# Fitting a minibinder to a SnoaL-like domain

How can a small helical protein grip a surface that is partly oily and partly polar? This site, on a SnoaL-like domain-containing protein from Sphingomonadaceae, mixes aromatic and aliphatic side chains with exposed glycines, hydroxyl groups, amides and a glutamate. A binder must cover the nonpolar parts without stranding polar groups that would otherwise pair with water.

Target sequence: MALEWVADFFRDADTVKIDNLAKWFADDIDLRFANNPAIRDKQTAVEVMGGFYSSIAGMKHEPVHMYAAGDDDTASQYAIVTYTRHDGRDVPLPVSSLLHRNAAGQLDKLWIYIDIAPLYAEATA

Starting binder, 63 residues: SLEEEIIRRMRAVLEELRRSPPSEVEELAARFALIVFEAYKNGLDSPEIQELRRQVREERARR

Predicted starting complex, target first:
């Protein structure tokens, strides 16, 4: 099915193991996370996402809407993503993602729109 | 400043990585990755930060 690869990607992402995420990345991936500047190389993208993964204890995407465009290599997903913090609390957040896979089946675009502030808000000091 | 604090923390982890046994490398890499993510969240990607990331990659490759 056209959207099976998107589901496969998020299943791998939900393992919170950086190698399972990184295997999807093209060398020239355009990664955008929240409002931060685009990352346009795989090595940096893996390092940054590895840091994000280290900041959480768990992650579970529950898709609400999934859409494919054109030849089914461009997709978007709106999900409620429940993050588990290292203190054990769950934080559900709405997340929109835009994805494109290249001819080799690797992501050259992963744009994740999220407000992650609630995930770290208890750290107000 | 926040950037100076991030650089200080990155340097401390790199120094610890250089003197640590192989069994500690994965924990230290995770600690460094958290600082990298903090820098990214704050839009900090100065040449010093880039160089520290390069040096940590180089040190890990020796393991």
């Amino acid at each position: 099915m056209a959207l099976e690869w998107v589901a496969d990607f998020f299943r791998d992402a939900d393992t919170v193991k950086i190698d399972n995420l990184a295997k999807w990345f093209a060398d020239d991936i355009d990664l955008r996370f929240a409002n931060n500047p685009a990352i346009r190389d795989k090595q940096t993208a893996v390092e940054v996402m590895g840091g994000f993964y280290s900041s959480i204890a768990g992650m579970k995407h529950e898709p609400v809407h999934m859409y494919a465009a054109g030849d089914d290599d461009t997709a978007s997903q709106y999900a409620i993503v429940t993050y588990t913090r290292h203190d054990g609390r769950d934080v559900p957040l709405p997340v929109s993602s835009l994805l494109h896979r290249n001819a080799a089946g690797q992501l050259d675009k992963l744009w994740i729109y999220i407000d992650i502030a609630p995930l770290y808000a208890e750290a107000t000091a | 400043s926040l950037e100076e604090e991030i650089i200080r923390r990155m340097r401390a982890v790199l120094e610890e990585l250089r003197r640590s046994p192989p069994s500690e490398v994965e924990e230290l890499a995770a600690r460094f990755a958290l600082i990298v993510f903090e820098a990214y969240k704050n839009g900090l990607d100065s040449p010093e930060i880039q160089e520290l990331r390069r040096q940590v990659r180089e040190e890990r490759a020796r393991r």

Every structure and every change in binding described here is computed, not measured. Each candidate is built from the running best and compared with it.

## 1. Position 33

What follows from swapping the binder's alanine 33 to leucine?

Prediction: Computed binding goes up, and this candidate becomes the running best. Ala33, on helix 2, only grazes the target's Glu47, Gly50, Gly51 and Ser54, whereas leucine rests against Glu47 and Gly50. Glycines leave a helix surface exposed, and the longer side chain probably covers it better.

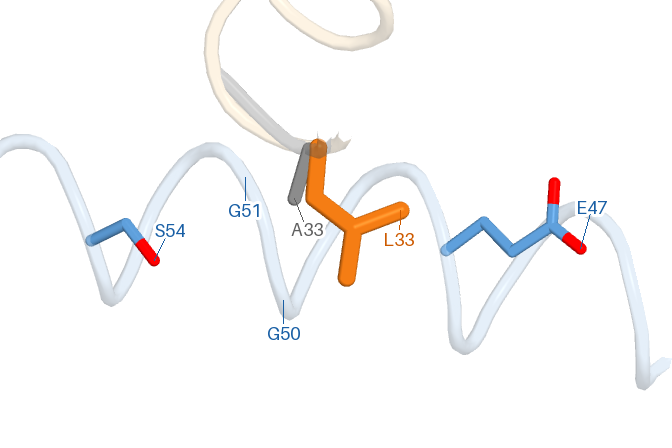
Alanine 33 to leucine near target Glu47, Gly50, Gly51 and Ser54, with the old side chain gray, the new one orange and target residues blue. The close-ups each come from a single predicted structure, whose polar contacts are dashed; a bond that most other predictions lack is treated as absent in the text.

## 2. Positions 33 and 57

What about leucine 33 to phenylalanine with arginine 57 to lysine?

Prediction: Predicted affinity falls sharply. Phenylalanine keeps the target's Glu47 but loses Gly50. On helix 3, lysine retains arginine's hydrogen bond to target Gln43, yet loses the salt bridge and packing with Glu47. Positive charge alone does not preserve that pairing, although either swap could be responsible for the decline.

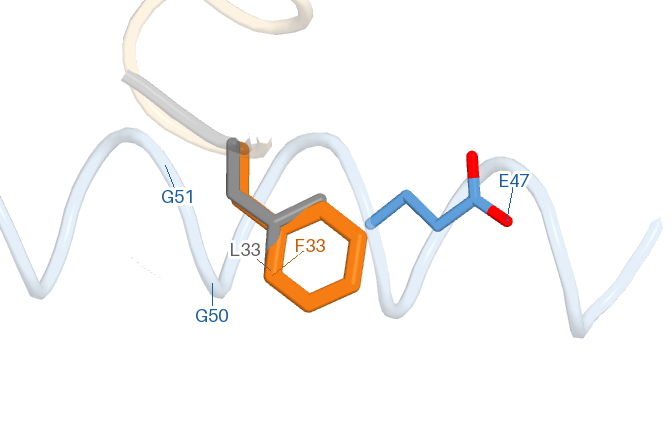
Leucine 33 to phenylalanine beside target Glu47, Gly50 and Gly51.

## 3. Positions 40 and 57

How does tyrosine 40 to serine fare alongside arginine 57 to isoleucine?

Prediction: The pair is predicted to be severely damaging, and the binder cannot be placed reliably. Tyr40, on helix 2, normally lies against the target's Phe33, Asn36, Ile39 and Val48 and hydrogen-bonds to its Pro37 backbone. Serine is probably too small to fill that space, while isoleucine cannot form a salt bridge.

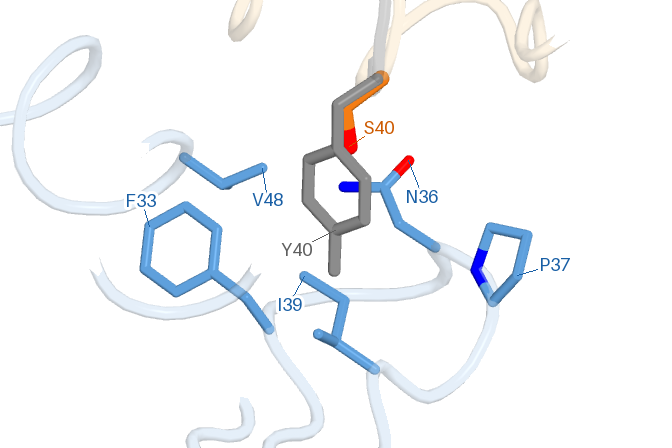
Tyrosine 40 to serine, overlaid on the earlier pose near target Phe33, Ile39 and Val48.

## 4. Positions 27, 40 and 57

What happens with glutamate 27 to aspartate, tyrosine 40 to lysine and arginine 57 to glutamate?

Prediction: This candidate greatly underperforms in silico, with no dependable binding arrangement. The binder's Glu27 has no persistent contact to lose. More plausibly, lysine brings charge into a largely nonpolar patch, and the new glutamate repels the target's Glu47.

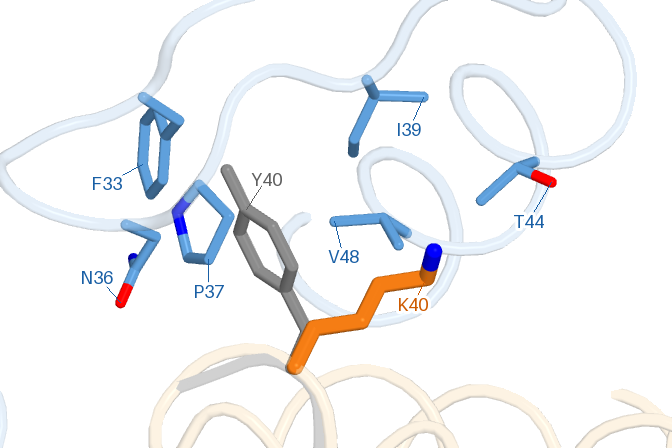
Tyrosine 40 to lysine, superimposed on the earlier pose near target Phe33, Ile39 and Val48.

## 5. Positions 34 and 41

What comes of leucine 34 to valine with lysine 41 to methionine?

Prediction: The modelled interaction gets stronger, so both helix 2 swaps enter the running best. Valine keeps the target's Ser54 but gives up Ser55. Lys41 only brushes target Asn36, Ile116 and Tyr120, while methionine settles against target Phe33. This nonpolar contact may outweigh losses elsewhere, as the binder's Leu33 leaves Gly50 and its Val36 leaves Glu47. Neither swap is tested alone.

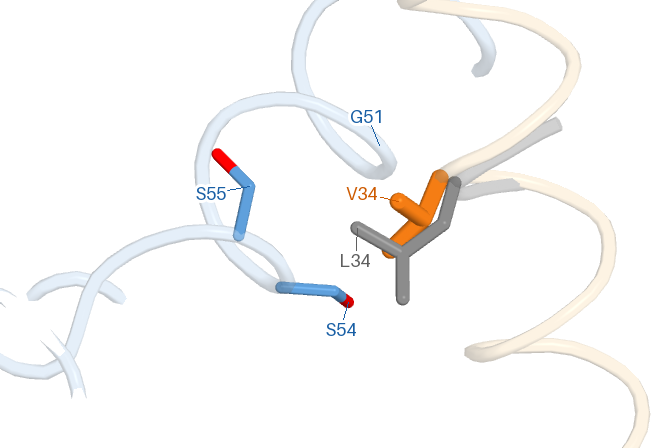
Leucine 34 to valine beside target Gly51, Ser54 and Ser55.

## 6. Positions 23, 33 and 40

Where do serine 23 to aspartate, leucine 33 to glycine and tyrosine 40 to arginine lead?

Prediction: Computed binding drops steeply. Position 23 stays off the interface. Glycine, which also tends to destabilize helices, loses the target's Glu47 and just skims Gly51. Arginine hydrogen-bonds with target Asn36 and the Ala38 backbone and keeps Ile39 and Val48, but loses Phe33 and Pro37. The new bonds apparently cannot offset the combined losses.

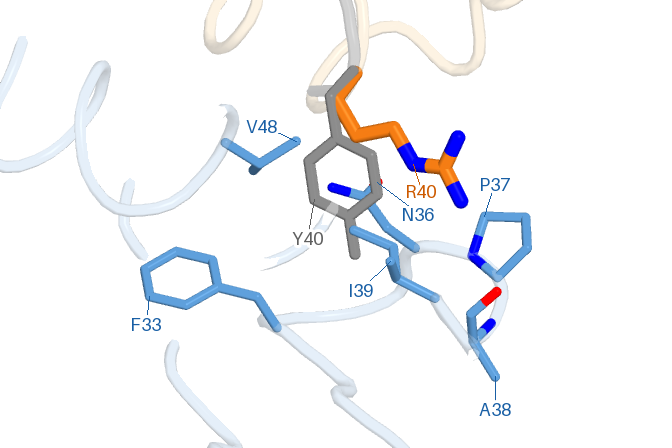
Tyrosine 40 to arginine among target Phe33, Asn36, Ala38, Ile39 and Val48.

## 7. Positions 41 and 57

How does the binder respond to methionine 41 to isoleucine plus arginine 57 to isoleucine?

Prediction: The modelled interaction gets much weaker, and its geometry is uncertain. Branched isoleucine may not reach the target's Phe33 as flexible methionine does. At position 57, it can reproduce neither the hydrogen bond to target Gln43 nor the salt bridge to Glu47.

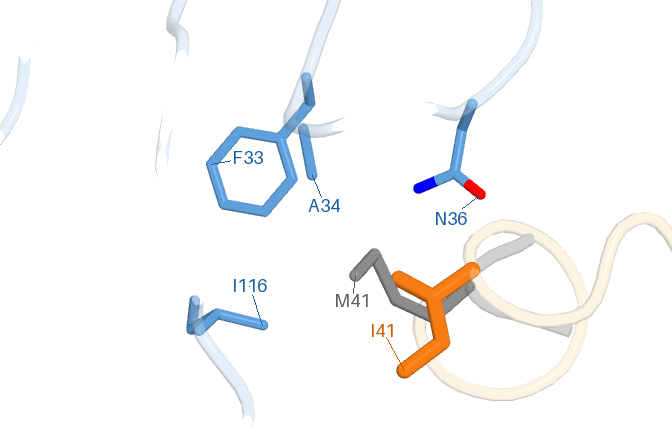
Methionine 41 to isoleucine, placed on the earlier pose near target Phe33, Asn36 and Ile116.

## 8. Positions 30, 37 and 40

What is the effect of alanine 30 to serine, phenylalanine 37 to valine and tyrosine 40 to methionine?

Prediction: Predicted affinity plunges, and no convincing complex emerges. Ala30 is peripheral, just reaching the target's Ser54, but Phe37 sits centrally on helix 2, against target Phe33, Val48, Gly51 and Phe52. Removing its ring together with that of Tyr40 probably hollows out the interface, even though both replacements are hydrophobic.

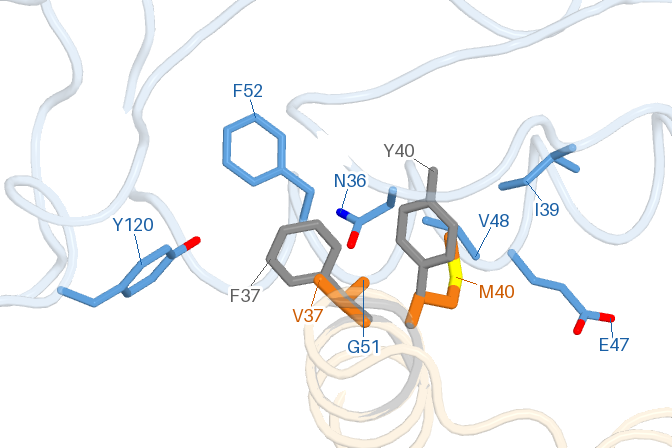
Phenylalanine 37 to valine and tyrosine 40 to methionine, overlaid on the earlier pose near target Ile39, Val48 and Phe52.

## 9. Positions 30, 40 and 57

What about alanine 30 to tyrosine, tyrosine 40 to phenylalanine and arginine 57 to asparagine?

Prediction: The trio is predicted to be highly damaging, leaving the binder's position unresolved. Tyr30 might crowd the target's Ser54, Phe40 lacks the hydroxyl that bonds to the target's Pro37 backbone, and Asn57 is short and uncharged. This candidate cannot separate those possibilities.

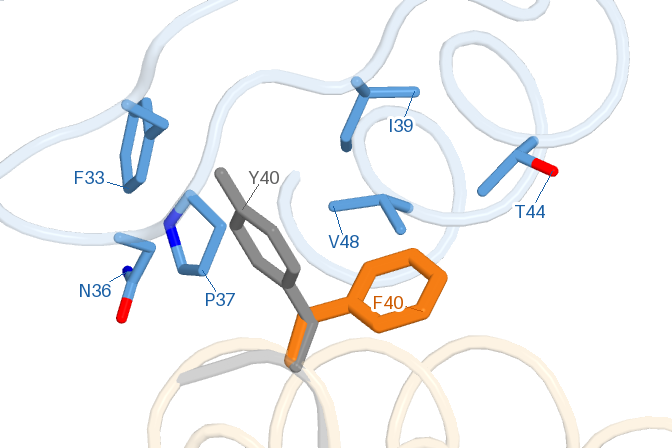
Tyrosine 40 to phenylalanine, laid onto the earlier pose near target Phe33, Pro37 and Ile39.

## 10. Position 57

What does arginine 57 to alanine do by itself?

Prediction: Computed binding goes down. Alanine makes no lasting contact, giving up the hydrogen bond to target Gln43, the salt bridge to Glu47 and the packing against both. This isolated swap supports a contribution from Arg57. The decline is smaller than in the combinations that replace it, so their other changes may add to the cost.

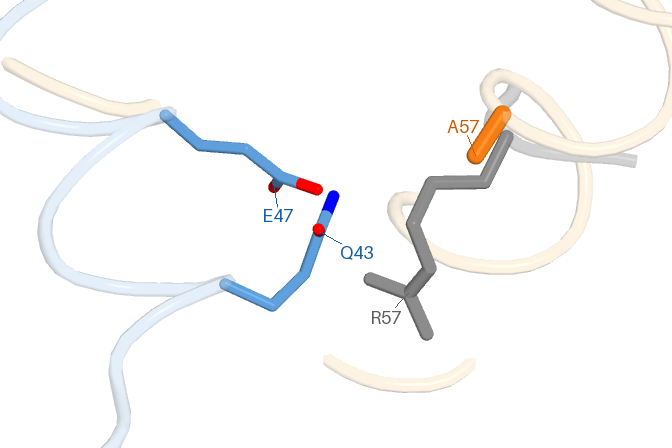
Arginine 57 to alanine opposite target Gln43 and Glu47.

## 11. Position 37

How does phenylalanine 37 to methionine compare?

Prediction: It underperforms the running best in silico. Methionine still meets the target's Gly51 and Phe52 but loses Phe33 and Val48, and the binder's Arg57 no longer rests against Glu47. A broad, flat ring seems to span this hydrophobic surface better than a slender chain.

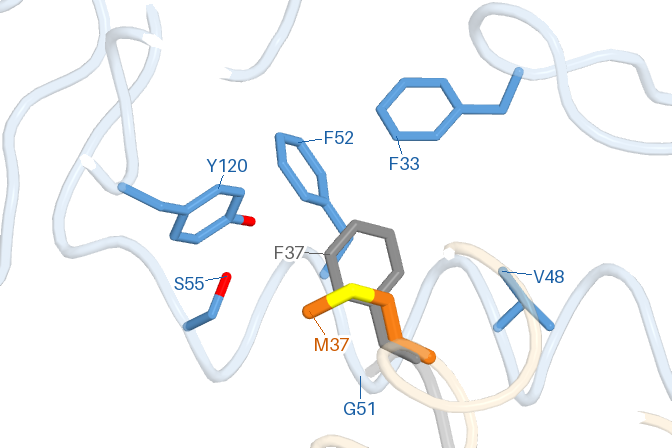
Phenylalanine 37 to methionine among target Phe33, Val48, Gly51 and Phe52.

## 12. Positions 30 and 34

What results from alanine 30 to glycine with valine 34 to arginine?

Prediction: The pair is predicted to be tolerated, with little change, and the running best stays. The Gly30 backbone hydrogen-bonds to the target's Ser54. Arginine bonds to that serine's side chain and backbone and also lies against Ser55. These bonds may merely repay the cost of displacing water and putting glycine in a helix.

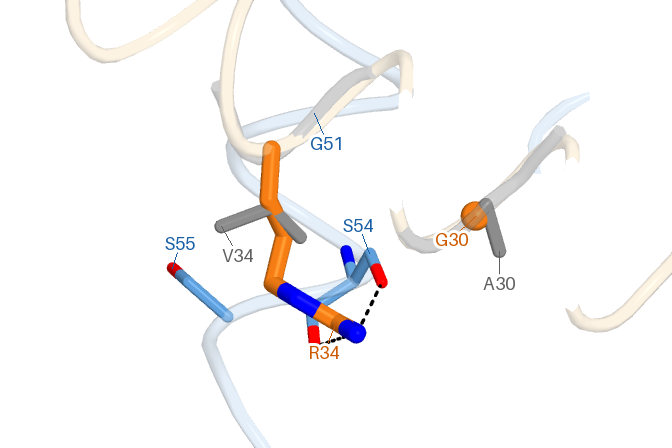
Valine 34 to arginine and alanine 30 to glycine near target Ser54 and Ser55.

## 13. Positions 10, 33 and 36

What follows from methionine 10 to leucine, leucine 33 to alanine and valine 36 to alanine?

Prediction: The modelled interaction weakens greatly. Position 10, on helix 1, remains away from the target. Ala33 loses target Glu47, and Ala36 loses a faint contact with Val48. The binder's Tyr40 also loses its bond to Pro37, and its Arg53 lets go of Thr44, suggesting that smaller side chains can unsettle contacts some distance away.

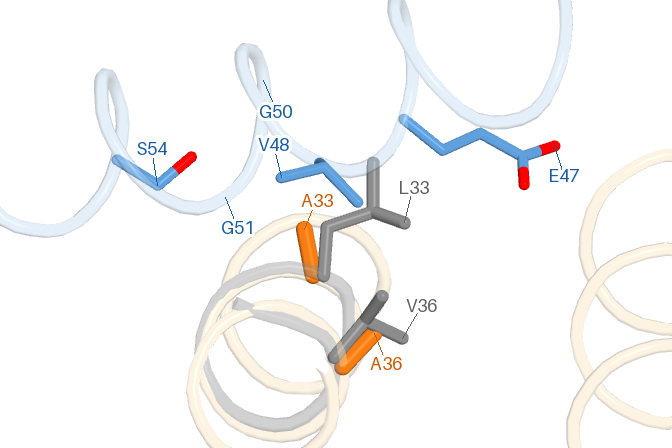
Leucine 33 to alanine and valine 36 to alanine facing target Glu47, Val48 and Gly51.

## 14. Positions 41 and 57

How do methionine 41 to glutamate and arginine 57 to threonine fare?

Prediction: Predicted affinity falls a long way, with no trustworthy placement of the binder. Glutamate would put a negative charge beside the target's nonpolar Phe33, while threonine is neutral and probably too short to link Gln43 and Glu47. Both could contribute.

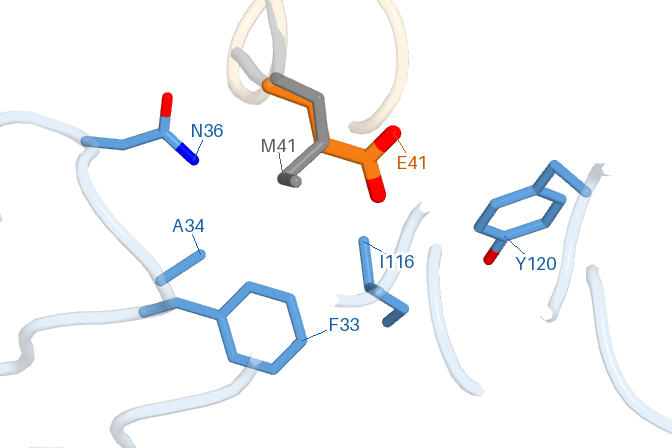
Methionine 41 to glutamate, superimposed on the earlier pose near target Phe33, Ile116 and Tyr120.

## 15. Positions 20, 40 and 44

What happens with serine 20 to alanine, tyrosine 40 to phenylalanine and leucine 44 to phenylalanine?

Prediction: This candidate outperforms in silico, and all three swaps join the running best. Phe40 keeps the target's Phe33, Asn36, Ile39 and Val48 without the hydrogen bond to Pro37, so the ring appears to matter more than the hydroxyl. Positions 20 and 44 lie in loops off the interface, and the binder's Arg57 loses its packing against Glu47. The contacts do not explain the gain.

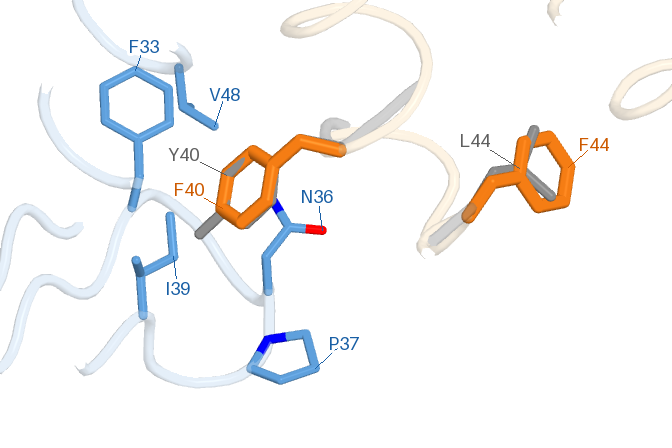
Tyrosine 40 to phenylalanine and leucine 44 to phenylalanine, shown with target Phe33, Asn36, Ile39 and Val48.

## 16. Positions 34, 41 and 53

What comes of valine 34 to isoleucine, methionine 41 to phenylalanine and arginine 53 to lysine?

Prediction: Computed binding goes far down, and no reliable complex is found. Arg53, on helix 3, normally hydrogen-bonds to the target's Thr44 and forms a salt bridge with Glu47; lysine may struggle to do both. Alternatively, Ile34 could crowd target Ser54 and Ser55, or rigid Phe41 could fit poorly against target Phe33.

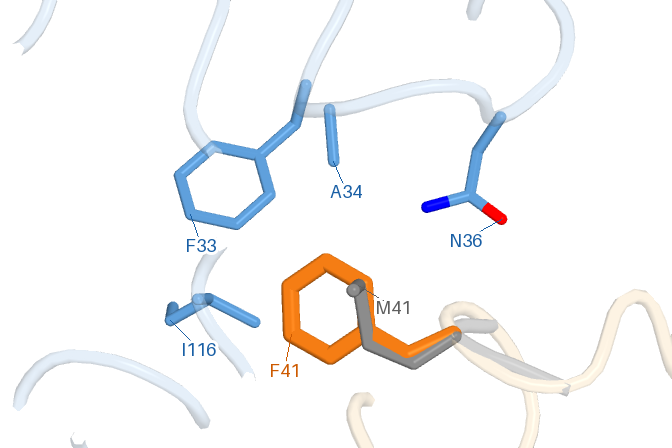
Methionine 41 to phenylalanine, placed on the earlier pose near target Phe33, Asn36 and Ile116.

## 17. Positions 40 and 57

What about phenylalanine 40 to isoleucine with arginine 57 to methionine?

Prediction: These swaps are predicted to be very damaging. Isoleucine keeps the target's Val48 but loses Phe33, Asn36 and Ile39. Met57 only brushes Gln43 and Glu47, without the hydrogen bond or salt bridge. The binder's Met41 gains contact with target Asn36, apparently too little to compensate.

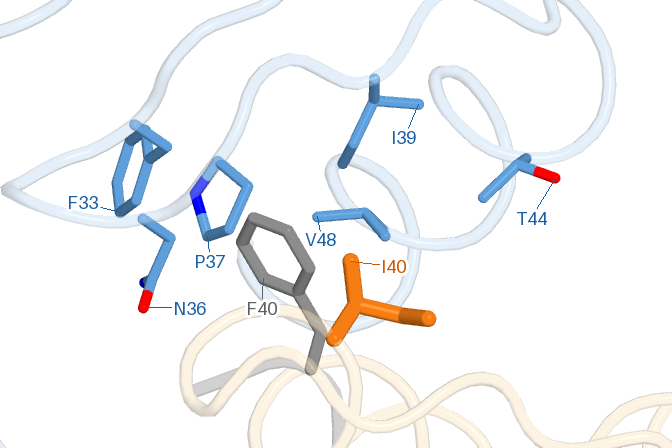
Phenylalanine 40 to isoleucine among target Phe33, Asn36, Ile39 and Val48.

## 18. Positions 33 and 34

Where do leucine 33 to threonine and valine 34 to phenylalanine lead?

Prediction: The candidate underperforms badly in silico, and how it would sit is unclear. Threonine is shorter and less suited to a helix than leucine, so it may lose the target's Glu47. Phenylalanine may be too bulky and rigid beside Ser54 and Ser55.

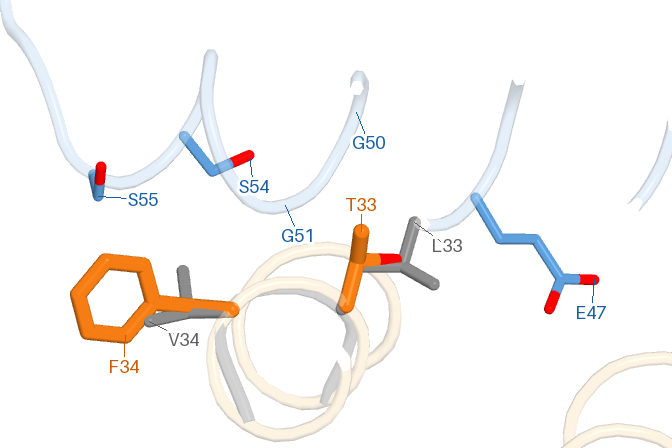
Leucine 33 to threonine and valine 34 to phenylalanine, overlaid on the earlier pose near target Glu47, Ser54 and Ser55.

## What the target wants

Candidate 15 is the best overall, with a confidently modelled interface and far better predicted binding than the start. It carries Ala20, Leu33, Val34, Phe40, Met41 and Phe44.

Final binder: SLEEEIIRRMRAVLEELRRAPPSEVEELAARFLVIVFEAFMNGFDSPEIQELRRQVREERARR

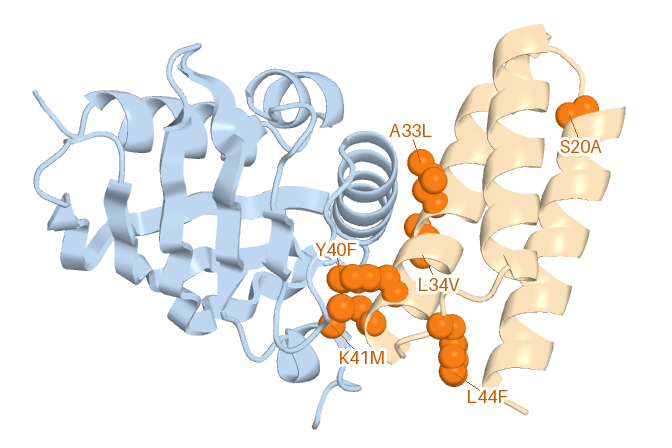
The final complex, with the target pale blue, the binder pale orange and side chains that differ from the start as orange spheres.

The predictions favor an aromatic center on binder helix 2. Phe37 covers the target's Phe33, Val48, Gly51, Phe52 and Tyr120, while Phe40 covers its Phe33, Asn36, Ile39 and Val48. Around these rings, they favor leucine at binder position 33 against target Glu47, and the pairing of flexible Met41 against target Phe33 with compact Val34 against Ser54 and Ser55. That serine-rich edge also accommodates Arg34 when accompanied by Gly30.

On binder helix 3, the predictions favor long, positively charged hydrogen-bond donors. Arg53 and Arg57 both form salt bridges with target Glu47 and bond to Thr44 and Gln43, respectively, though only Arg57 is tested alone.

They disfavor removing either aromatic ring, replacing either arginine, shrinking position 33, or introducing charge at position 40 or 41. Most of these warnings come from combined swaps, so the individual costs remain uncertain.